The surface of the DUF3788 domain-containing protein covered by this antibody Fv consists mainly of strands and neighbouring loops. It offers several aromatic side chains for packing, along with lysines and an arginine that face the light chain.

Target sequence: MFERMLDKSRKPDEAEIREYIGEDSYKRLCQFESILSEQYQLSKELRFPFGNHYGWGYKLSHKSIHLCYAFFEKGAFTITVQIGDRQVPKAEQIIAEMSPKARELWANRYPCGDIGGWIHYRVLEDEELAEVISFVNAKRAPK

Starting binder: VH: QITLKESGPTLVKPTQTLTLTCTFSGFSISNPLFVGSWIRQPPGKALEWLALIFHNDGKENNPSLKSRLTVTKDTSKNQVVLTMTNMDPVDTATYYCARVGPPGALDYWGQGTLVTVSS VL: DIQMTQSPSSLSTSVGDRVTITCRASQGIDDQLAWYQQKPGKAPKLLIYEAHSLTSGVASRFSGSGSGTDFTFTISSLQPEDVATYFCQQSEDFPLTFGQGTKLEIK

Backbone model:
Amino acid sequence: MFERMLDKSRKPDEAEIREYIGEDSYKRLCQFESILSEQYQLSKELRFPFGNHYGWGYKLSHKSIHLCYAFFEKGAFTITVQIGDRQVPKAEQIIAEMSPKARELWANRYPCGDIGGWIHYRVLEDEELAEVISFVNAKRAPK
Amino acid sequence: QITLKESGPTLVKPTQTLTLTCTFSGFSISNPLFVGSWIRQPPGKALEWLALIFHNDGKENNPSLKSRLTVTKDTSKNQVVLTMTNMDPVDTATYYCARVGPPGALDYWGQGTLVTVSS
Amino acid sequence: DIQMTQSPSSLSTSVGDRVTITCRASQGIDDQLAWYQQKPGKAPKLLIYEAHSLTSGVASRFSGSGSGTDFTFTISSLQPEDVATYFCQQSEDFPLTFGQGTKLEIK
Repeated sequence: MFERMLDKSRKPDEAEIREYIGEDSYKRLCQFESILSEQYQLSKELRFPFGNHYGWGYKLSHKSIHLCYAFFEKGAFTITVQIGDRQVPKAEQIIAEMSPKARELWANRYPCGDIGGWIHYRVLEDEELAEVISFVNAKRAPK
Repeated sequence: QITLKESGPTLVKPTQTLTLTCTFSGFSISNPLFVGSWIRQPPGKALEWLALIFHNDGKENNPSLKSRLTVTKDTSKNQVVLTMTNMDPVDTATYYCARVGPPGALDYWGQGTLVTVSS
Repeated sequence: DIQMTQSPSSLSTSVGDRVTITCRASQGIDDQLAWYQQKPGKAPKLLIYEAHSLTSGVASRFSGSGSGTDFTFTISSLQPEDVATYFCQQSEDFPLTFGQGTKLEIK
């Protein structure tokens, strides 16, 4: 269930990614990328960060500044965003208006620094795109 | 407040097995994103990565140390354990445990423990 | 194994100066590079991950750049508390490997 693409020696092409994450998730990923391209000077790179822990995904950046990863999963994708200590006040502002899922992910964030953390948002529904984009915007305001 | 603390013997004899324990405070190693790692540093020399263990007990060892390394974890004690067999004086170093954060950087370190191997 | 080579091995400069340290990987590592500060008798402290990203709580005078094989670490204005040894580390492939270090001193 939601297995990651963990074979570093087998670099997927776009057709393989589409088939693996499924058609509905692929459309959501394309929409996510499209929205970020409107908000940022977006670059996208296919990466296998950190051995066999996370698997294949897209690294999404504004110029050379890292925004998030989109990791490929069987039938889904997960957006991974680091919220540093300085961005926590803005993240807590946006969380107050978010779904129970988003609030739980924030509460259980993988800690970094004193109060910040990593958010791992598995996107399963179209409605969730706005929330995950809001976390990216909390990391770095759009220009 | 996340802290890591190494514990174990500070002096071992050649051929003995070293066992070091890393105890985490302020962070649960049962976290499904947990990765723990061991690193050593001989006095005045570069850092050498030894091993890591994932939440799901997946492991990676430095191949330069062959089969001498075993890394395990005990989630009930919030601990990661390194075992290194057949110690030699060249293994004298400060041994660190660390947490690996996404993406692959060592974001929290213990203070280290000096292990001296001598007859 | 991916070898990491740092330059210079030591550096002595004045408070307020710009400091530059380089790190070269023996093969492409994309941006899978971290920089650490280690003060005498202390554990390393992570400063920069993914070549450019500053760790939370780290002063803004520290920065990193580069991708592929050639990477640069910069202190824009050296402070007395920055006296330390600095290491790069790649996480593109196992085994994880470190540079040999650059010892930074104030003259």

Every structure and every change in binding described here comes from computational prediction, and none from laboratory measurement. Binder residues carry H: for the heavy chain or L: for the light chain, and target residues have no prefix. Numbering is sequential along each chain. Each variant is made from, and compared with, the best design so far, called the template.

## Variant 1: L:E50K

L:Glu50 in CDR-L2 forms a salt bridge with Lys59 and both hydrogen-bonds to and rests against Tyr69. Its replacement by lysine is predicted to hurt binding severely.

The model cannot place this variant reliably, so no new contacts can be described. The charge reversal probably turns attraction to Lys59 into repulsion. The starting design remains the template.

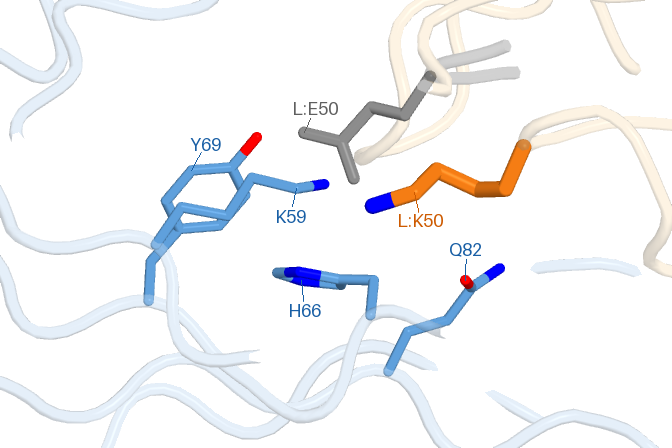
The L:E50K replacement, with the old side chain in gray, the new one in orange, and target residues Lys59, His66, Tyr69 and Gln82 in blue. Here and below, any dashes link polar atoms that lie close in one sampled model; the text counts only contacts that most of the models share.

## Variant 2: L:D31Q

L:Asp31 in CDR-L1 makes salt bridges with Arg47 and Lys59. Carrying glutamine here, the binder forms a predicted interaction about as strong as the template's.

L:Gln31 hydrogen-bonds to both residues and lies against Arg47. These neutral contacts apparently make up for the lost charge pairing. With no clear gain, the template keeps aspartate.

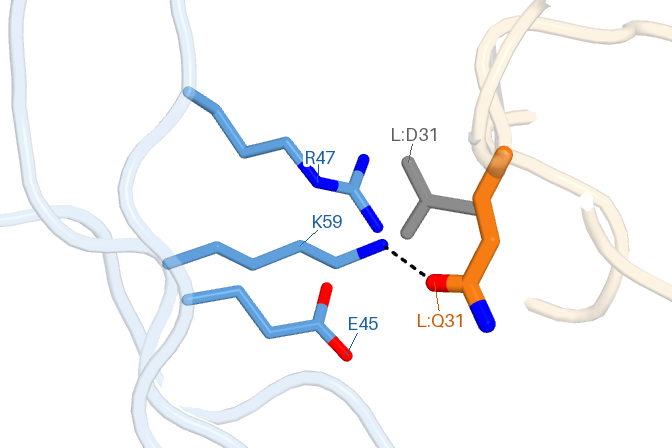
L:D31Q with target residues Glu45, Arg47 and Lys59.

## Variant 3: H:G58D

Aspartate replaces H:Gly58, a CDR-H2 residue with no consistent target contact. On evaluation, this variant is predicted to bind more strongly than the template.

H:Asp58 hydrogen-bonds to His53. Elsewhere, Asn52 gains a hydrogen bond with the H:Pro32 backbone and a contact with H:Val35, and the backbones of H:Gly104 and Phe50 bond, while L:Gln32 loses its packing against Pro49. The added side chain may anchor this target loop and help other contacts form along it. H:G58D is carried forward.

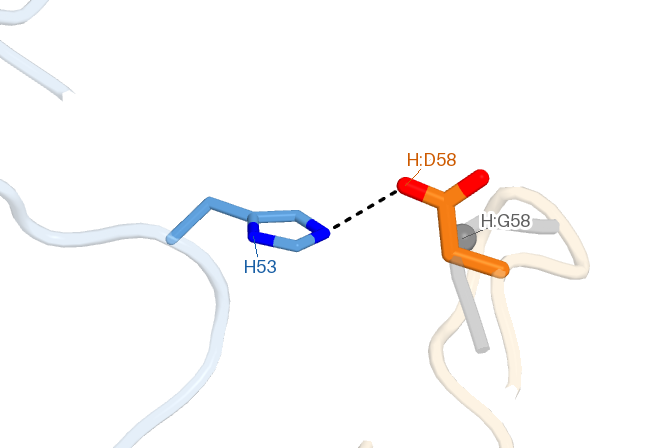
H:G58D with target residue His53.

## Variant 4: L:E50Y

Tyrosine takes the place of L:Glu50, the partner of Lys59 and Tyr69. In the model, this replacement seems to hurt binding.

L:Tyr50 lies against His66 and Tyr69 but makes neither the salt bridge nor the hydrogen bond. L:His52 gains a bond to the Ser64 backbone, while three heavy-chain residues lose contact with Asn52. Together with the lysine variant, this suggests that the site needs a carboxylate more than extra packing. Glutamate stays.

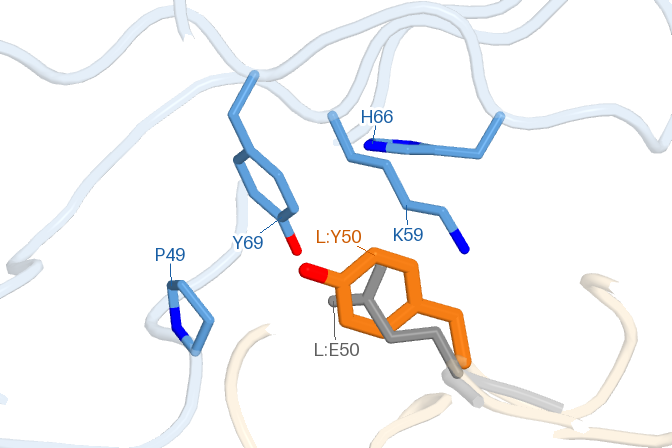
L:E50Y with target residues Pro49, Lys59, His66 and Tyr69.

## Variant 5: L:S53R

L:Ser53 in CDR-L2 only grazes His66. With arginine in its place, the computed interaction is weaker than the template's.

L:Arg53 packs against His66 and hydrogen-bonds to Gln82, but it also brings a positive charge near Lys139. Some packing appears elsewhere, while three heavy-chain contacts with Asn52 disappear. Repulsion and these losses probably outweigh the gains, and serine is retained.

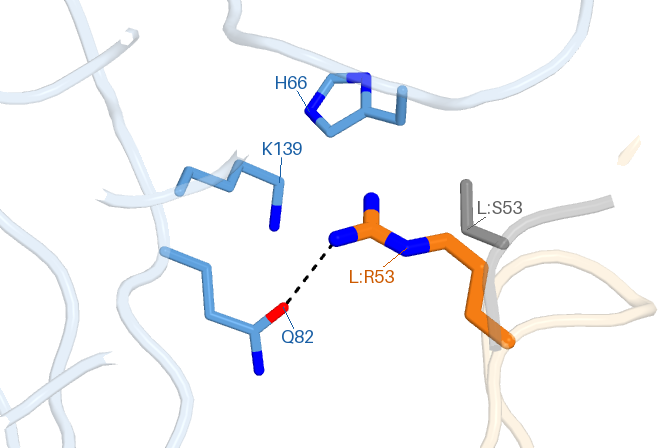
L:S53R with target residues His66, Gln82 and Lys139.

## Variant 6: H:L33H

H:Leu33 in CDR-H1, which rests against Tyr110 and His120, becomes histidine. The resulting binder is expected to bind more strongly than the template.

H:His33 touches the same two residues, so the contacts do not explain the gain. A flat, polar ring may simply suit these aromatic neighbours better than a branched aliphatic side chain. H:L33H joins the template.

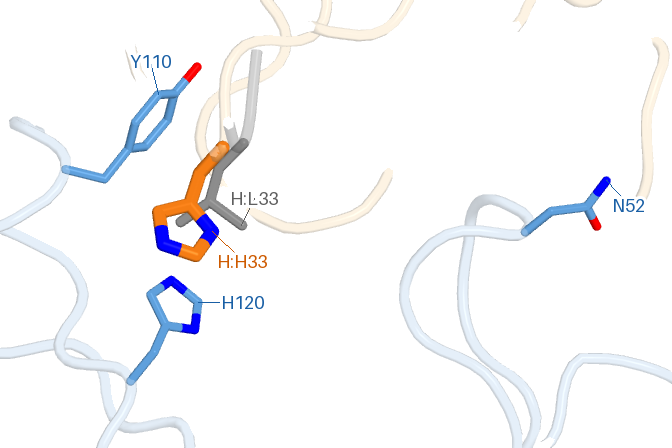
H:L33H with target residues Asn52, Tyr110 and His120.

## Variant 7: L:S91N

L:Ser91 in CDR-L3 makes marginal contact with Phe50. Replacing it with asparagine appears to reduce predicted binding.

L:Asn91 packs against Phe50, their backbones form a hydrogen bond, and H:Pro102 gains contact with Tyr110. These additions do not account for the decline, though confining a larger polar group beside a hydrophobic ring could be costly. The template keeps serine.

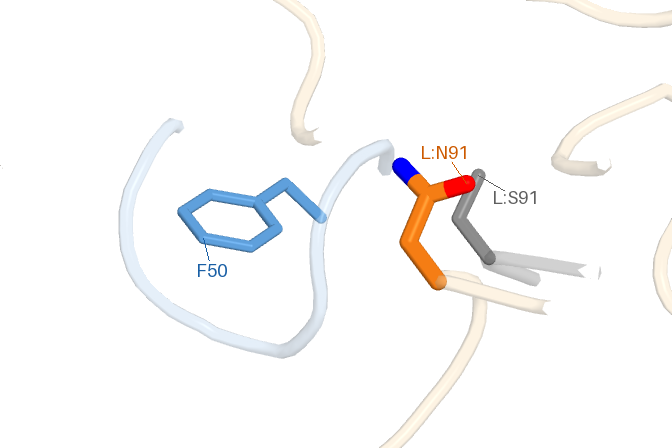
L:S91N with target residue Phe50.

## Variant 8: L:H52N

L:His52 in CDR-L2 hydrogen-bonds to the backbone of Ser64. Carrying asparagine instead, the binder forms a stronger modelled interaction than the template does.

The new side chain only brushes Ser64. Across the interface, H:His33 gains a hydrogen bond to the target's Asn52, and H:Val100 loses its packing against Phe50. The local contacts offer no clear reason for the gain, but a smaller residue may let the Fv settle differently. L:H52N is carried forward.

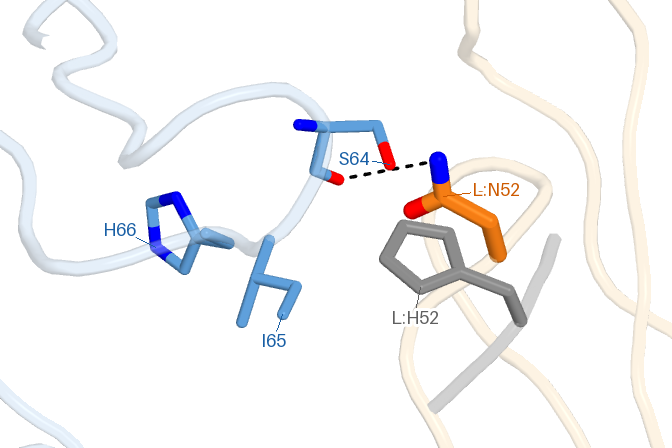
L:H52N with target residues Ser64, Ile65 and His66.

## Variant 9: H:F34A

Alanine replaces H:Phe34 in CDR-H1, which lightly touches Asn52 and Tyr110. This variant is computed to bind more weakly than the template.

H:Ala34 still grazes Tyr110. However, H:His33 and H:Val35 lose their contacts with Asn52, and H:Asp58 loses its bond to His53, although packing grows at Lys8, Pro49 and Phe50. The phenyl ring probably supports the loop that positions other contact residues. Phenylalanine stays.

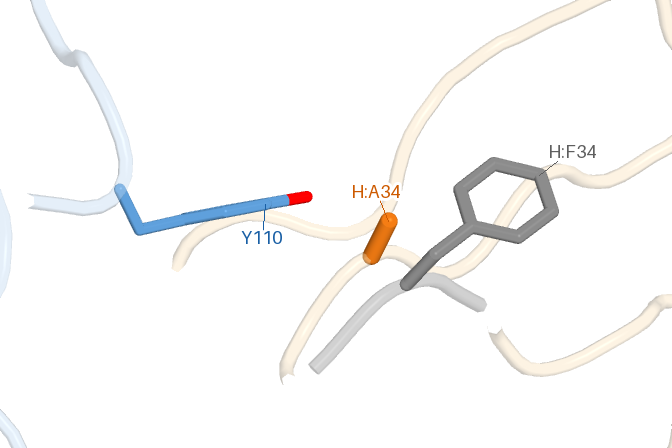
H:F34A with target residue Tyr110.

## Variant 10: H:D58H

H:Asp58 hydrogen-bonds to His53 and lies against it. A change to histidine seems, by prediction, to hurt binding.

H:His58 makes only a faint contact with Asn52. The contacts of H:His33 and H:Val35 with Asn52 vanish, as does the backbone bond between H:Gly104 and Phe50, despite some new packing elsewhere. Since neither glycine nor histidine holds His53, the short carboxylate is probably the useful feature. Aspartate is retained.

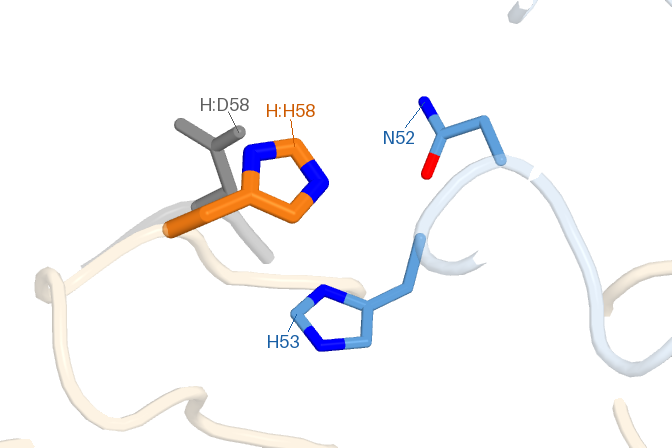
H:D58H with target residues Asn52 and His53.

## Variant 11: H:F34N

H:Phe34, in slight contact with Asn52 and Tyr110, now becomes asparagine. With this replacement, the predicted interaction is weaker than the template's.

H:Asn34 just reaches Tyr110. H:Val100 regains Phe50, but H:His33 again loses its bond to Asn52, and H:Pro103 parts from Tyr54. A small nonpolar residue and a polar one both fall short, which supports a structural role for the large ring. The template is unchanged.

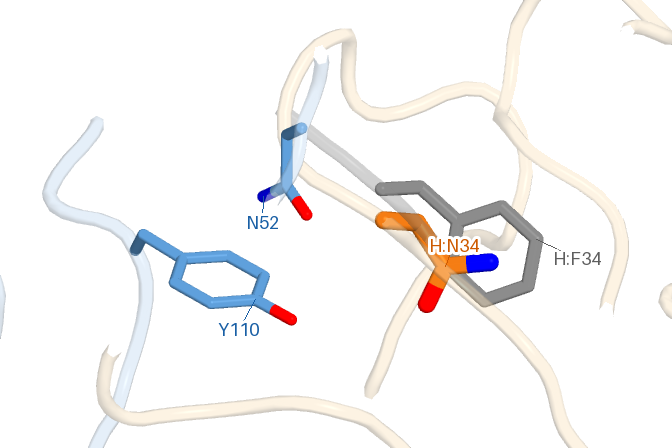
H:F34N with target residues Asn52 and Tyr110.

## Variant 12: H:R99T

H:Arg99 in CDR-H3 lies against Tyr110 and hydrogen-bonds to the Pro111 backbone. Evaluated with threonine here, the binder is predicted to bind more weakly than the template.

H:Thr99 scarcely meets Tyr110 and makes no bond to Pro111. H:Val100 and H:Pro102 gain packing, but CDR-H1 loses contacts with Tyr110 and Asn52. Threonine is probably too short to do either of arginine's jobs, and arginine stays.

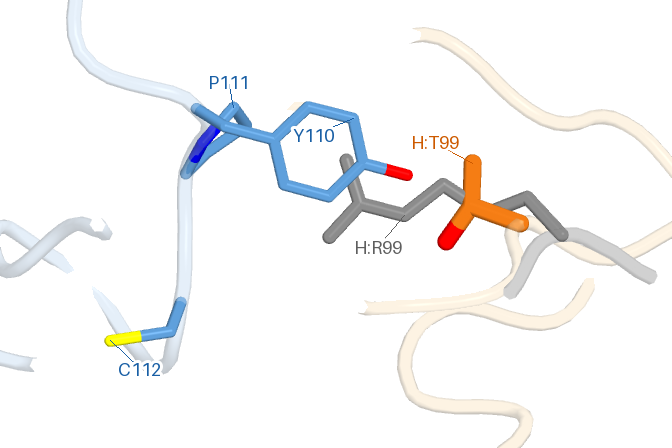
H:R99T with target residues Tyr110, Pro111 and Cys112.

## Variant 13: L:E92Y

L:Glu92 in CDR-L3 holds Lys8 through a salt bridge and a backbone hydrogen bond. In the model, its replacement by tyrosine seems to help binding.

L:Tyr92 keeps the backbone bond and exchanges the salt bridge for packing against Lys8. A charge pair on a loop may be worth little where water competes for it, whereas a ring can cover the lysine's hydrocarbon stem. L:E92Y enters the template.

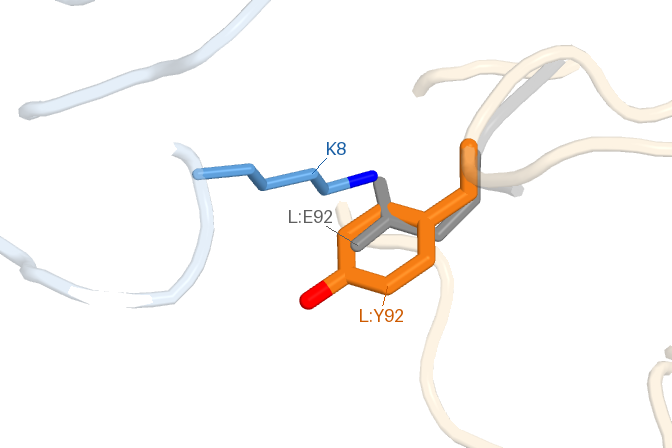
L:E92Y with target residue Lys8.

## Variant 14: H:E60R

H:Glu60 in CDR-H2 has no persistent contact with the target. Carrying arginine here, the binder forms a weaker computed interaction than the template does.

H:Arg60 only skims His53, so the contacts leave the result unexplained. The reversed charge might disturb the nearby pairing of H:Asp58 with His53. Glutamate is kept.

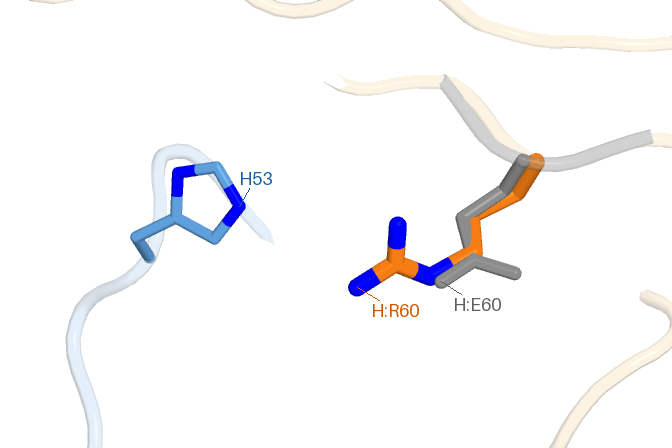
H:E60R with target residue His53.

## Variant 15: L:Q32I

Isoleucine replaces L:Gln32 in CDR-L1, which brushes Phe48, Pro49, Phe50 and Tyr69. This variant is expected to bind more weakly than the template.

L:Ile32 and H:Pro103 pack against Pro49, and L:Asp93 gains a salt bridge with Lys8. However, H:Pro32, H:His33 and H:Val35 all lose contact with Asn52. The branched side chain may improve the fit at one end of this target loop at the expense of the other. Glutamine stays.

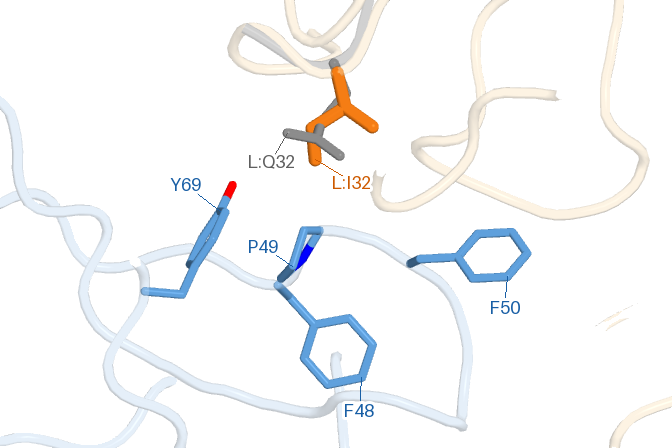
L:Q32I with target residues Phe48, Pro49, Phe50 and Tyr69.

## The best design and what the target favors

The best design combines H:L33H, H:G58D, L:H52N and L:E92Y. Its predicted binding is far better than that of the starting design, and its interface is modelled with confidence.

Final binder: VH: QITLKESGPTLVKPTQTLTLTCTFSGFSISNPHFVGSWIRQPPGKALEWLALIFHNDDKENNPSLKSRLTVTKDTSKNQVVLTMTNMDPVDTATYYCARVGPPGALDYWGQGTLVTVSS VL: DIQMTQSPSSLSTSVGDRVTITCRASQGIDDQLAWYQQKPGKAPKLLIYEANSLTSGVASRFSGSGSGTDFTFTISSLQPEDVATYFCQQSYDFPLTFGQGTKLEIK

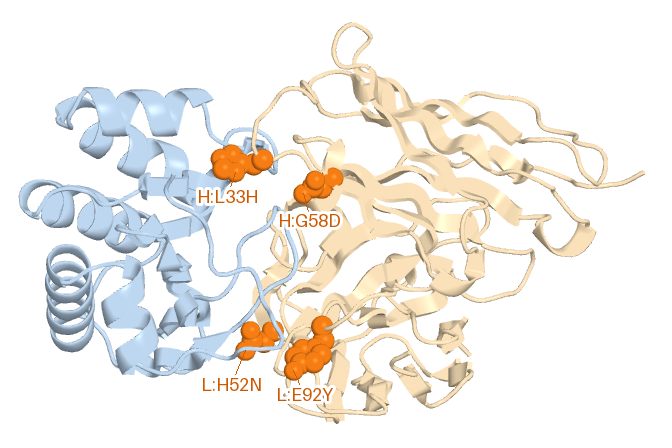
The whole final complex, with the target in pale blue, the binder in pale orange, and side chains that differ from the start as orange spheres.

On the heavy chain, the predictions favor holding two patches together. Around Tyr110, they favor histidine over leucine at H:33 and the long reach of arginine at H:99. On the loop from Phe50 to His53, they favor aspartate at H:58 to bond with His53, and a large ring at H:34, probably as support for its neighbours.

On the light chain, the predictions favor glutamate at L:50 facing Lys59 and Tyr69, asparagine at L:52 beside Ser64, and tyrosine at L:92 against Lys8. Acidic residues are not equally important here, since L:31 accepts a neutral hydrogen-bonding side chain.

The predictions argue against positive charge at L:50, L:53 or H:60, and against smaller side chains at H:34 or H:99. They also disfavor adding local packing through isoleucine at L:32, tyrosine at L:50 or asparagine at L:91. A new contact is best judged against the whole interface, especially the heavy chain's hold on the target's Asn52, which loosens in many of the variants predicted to bind more weakly.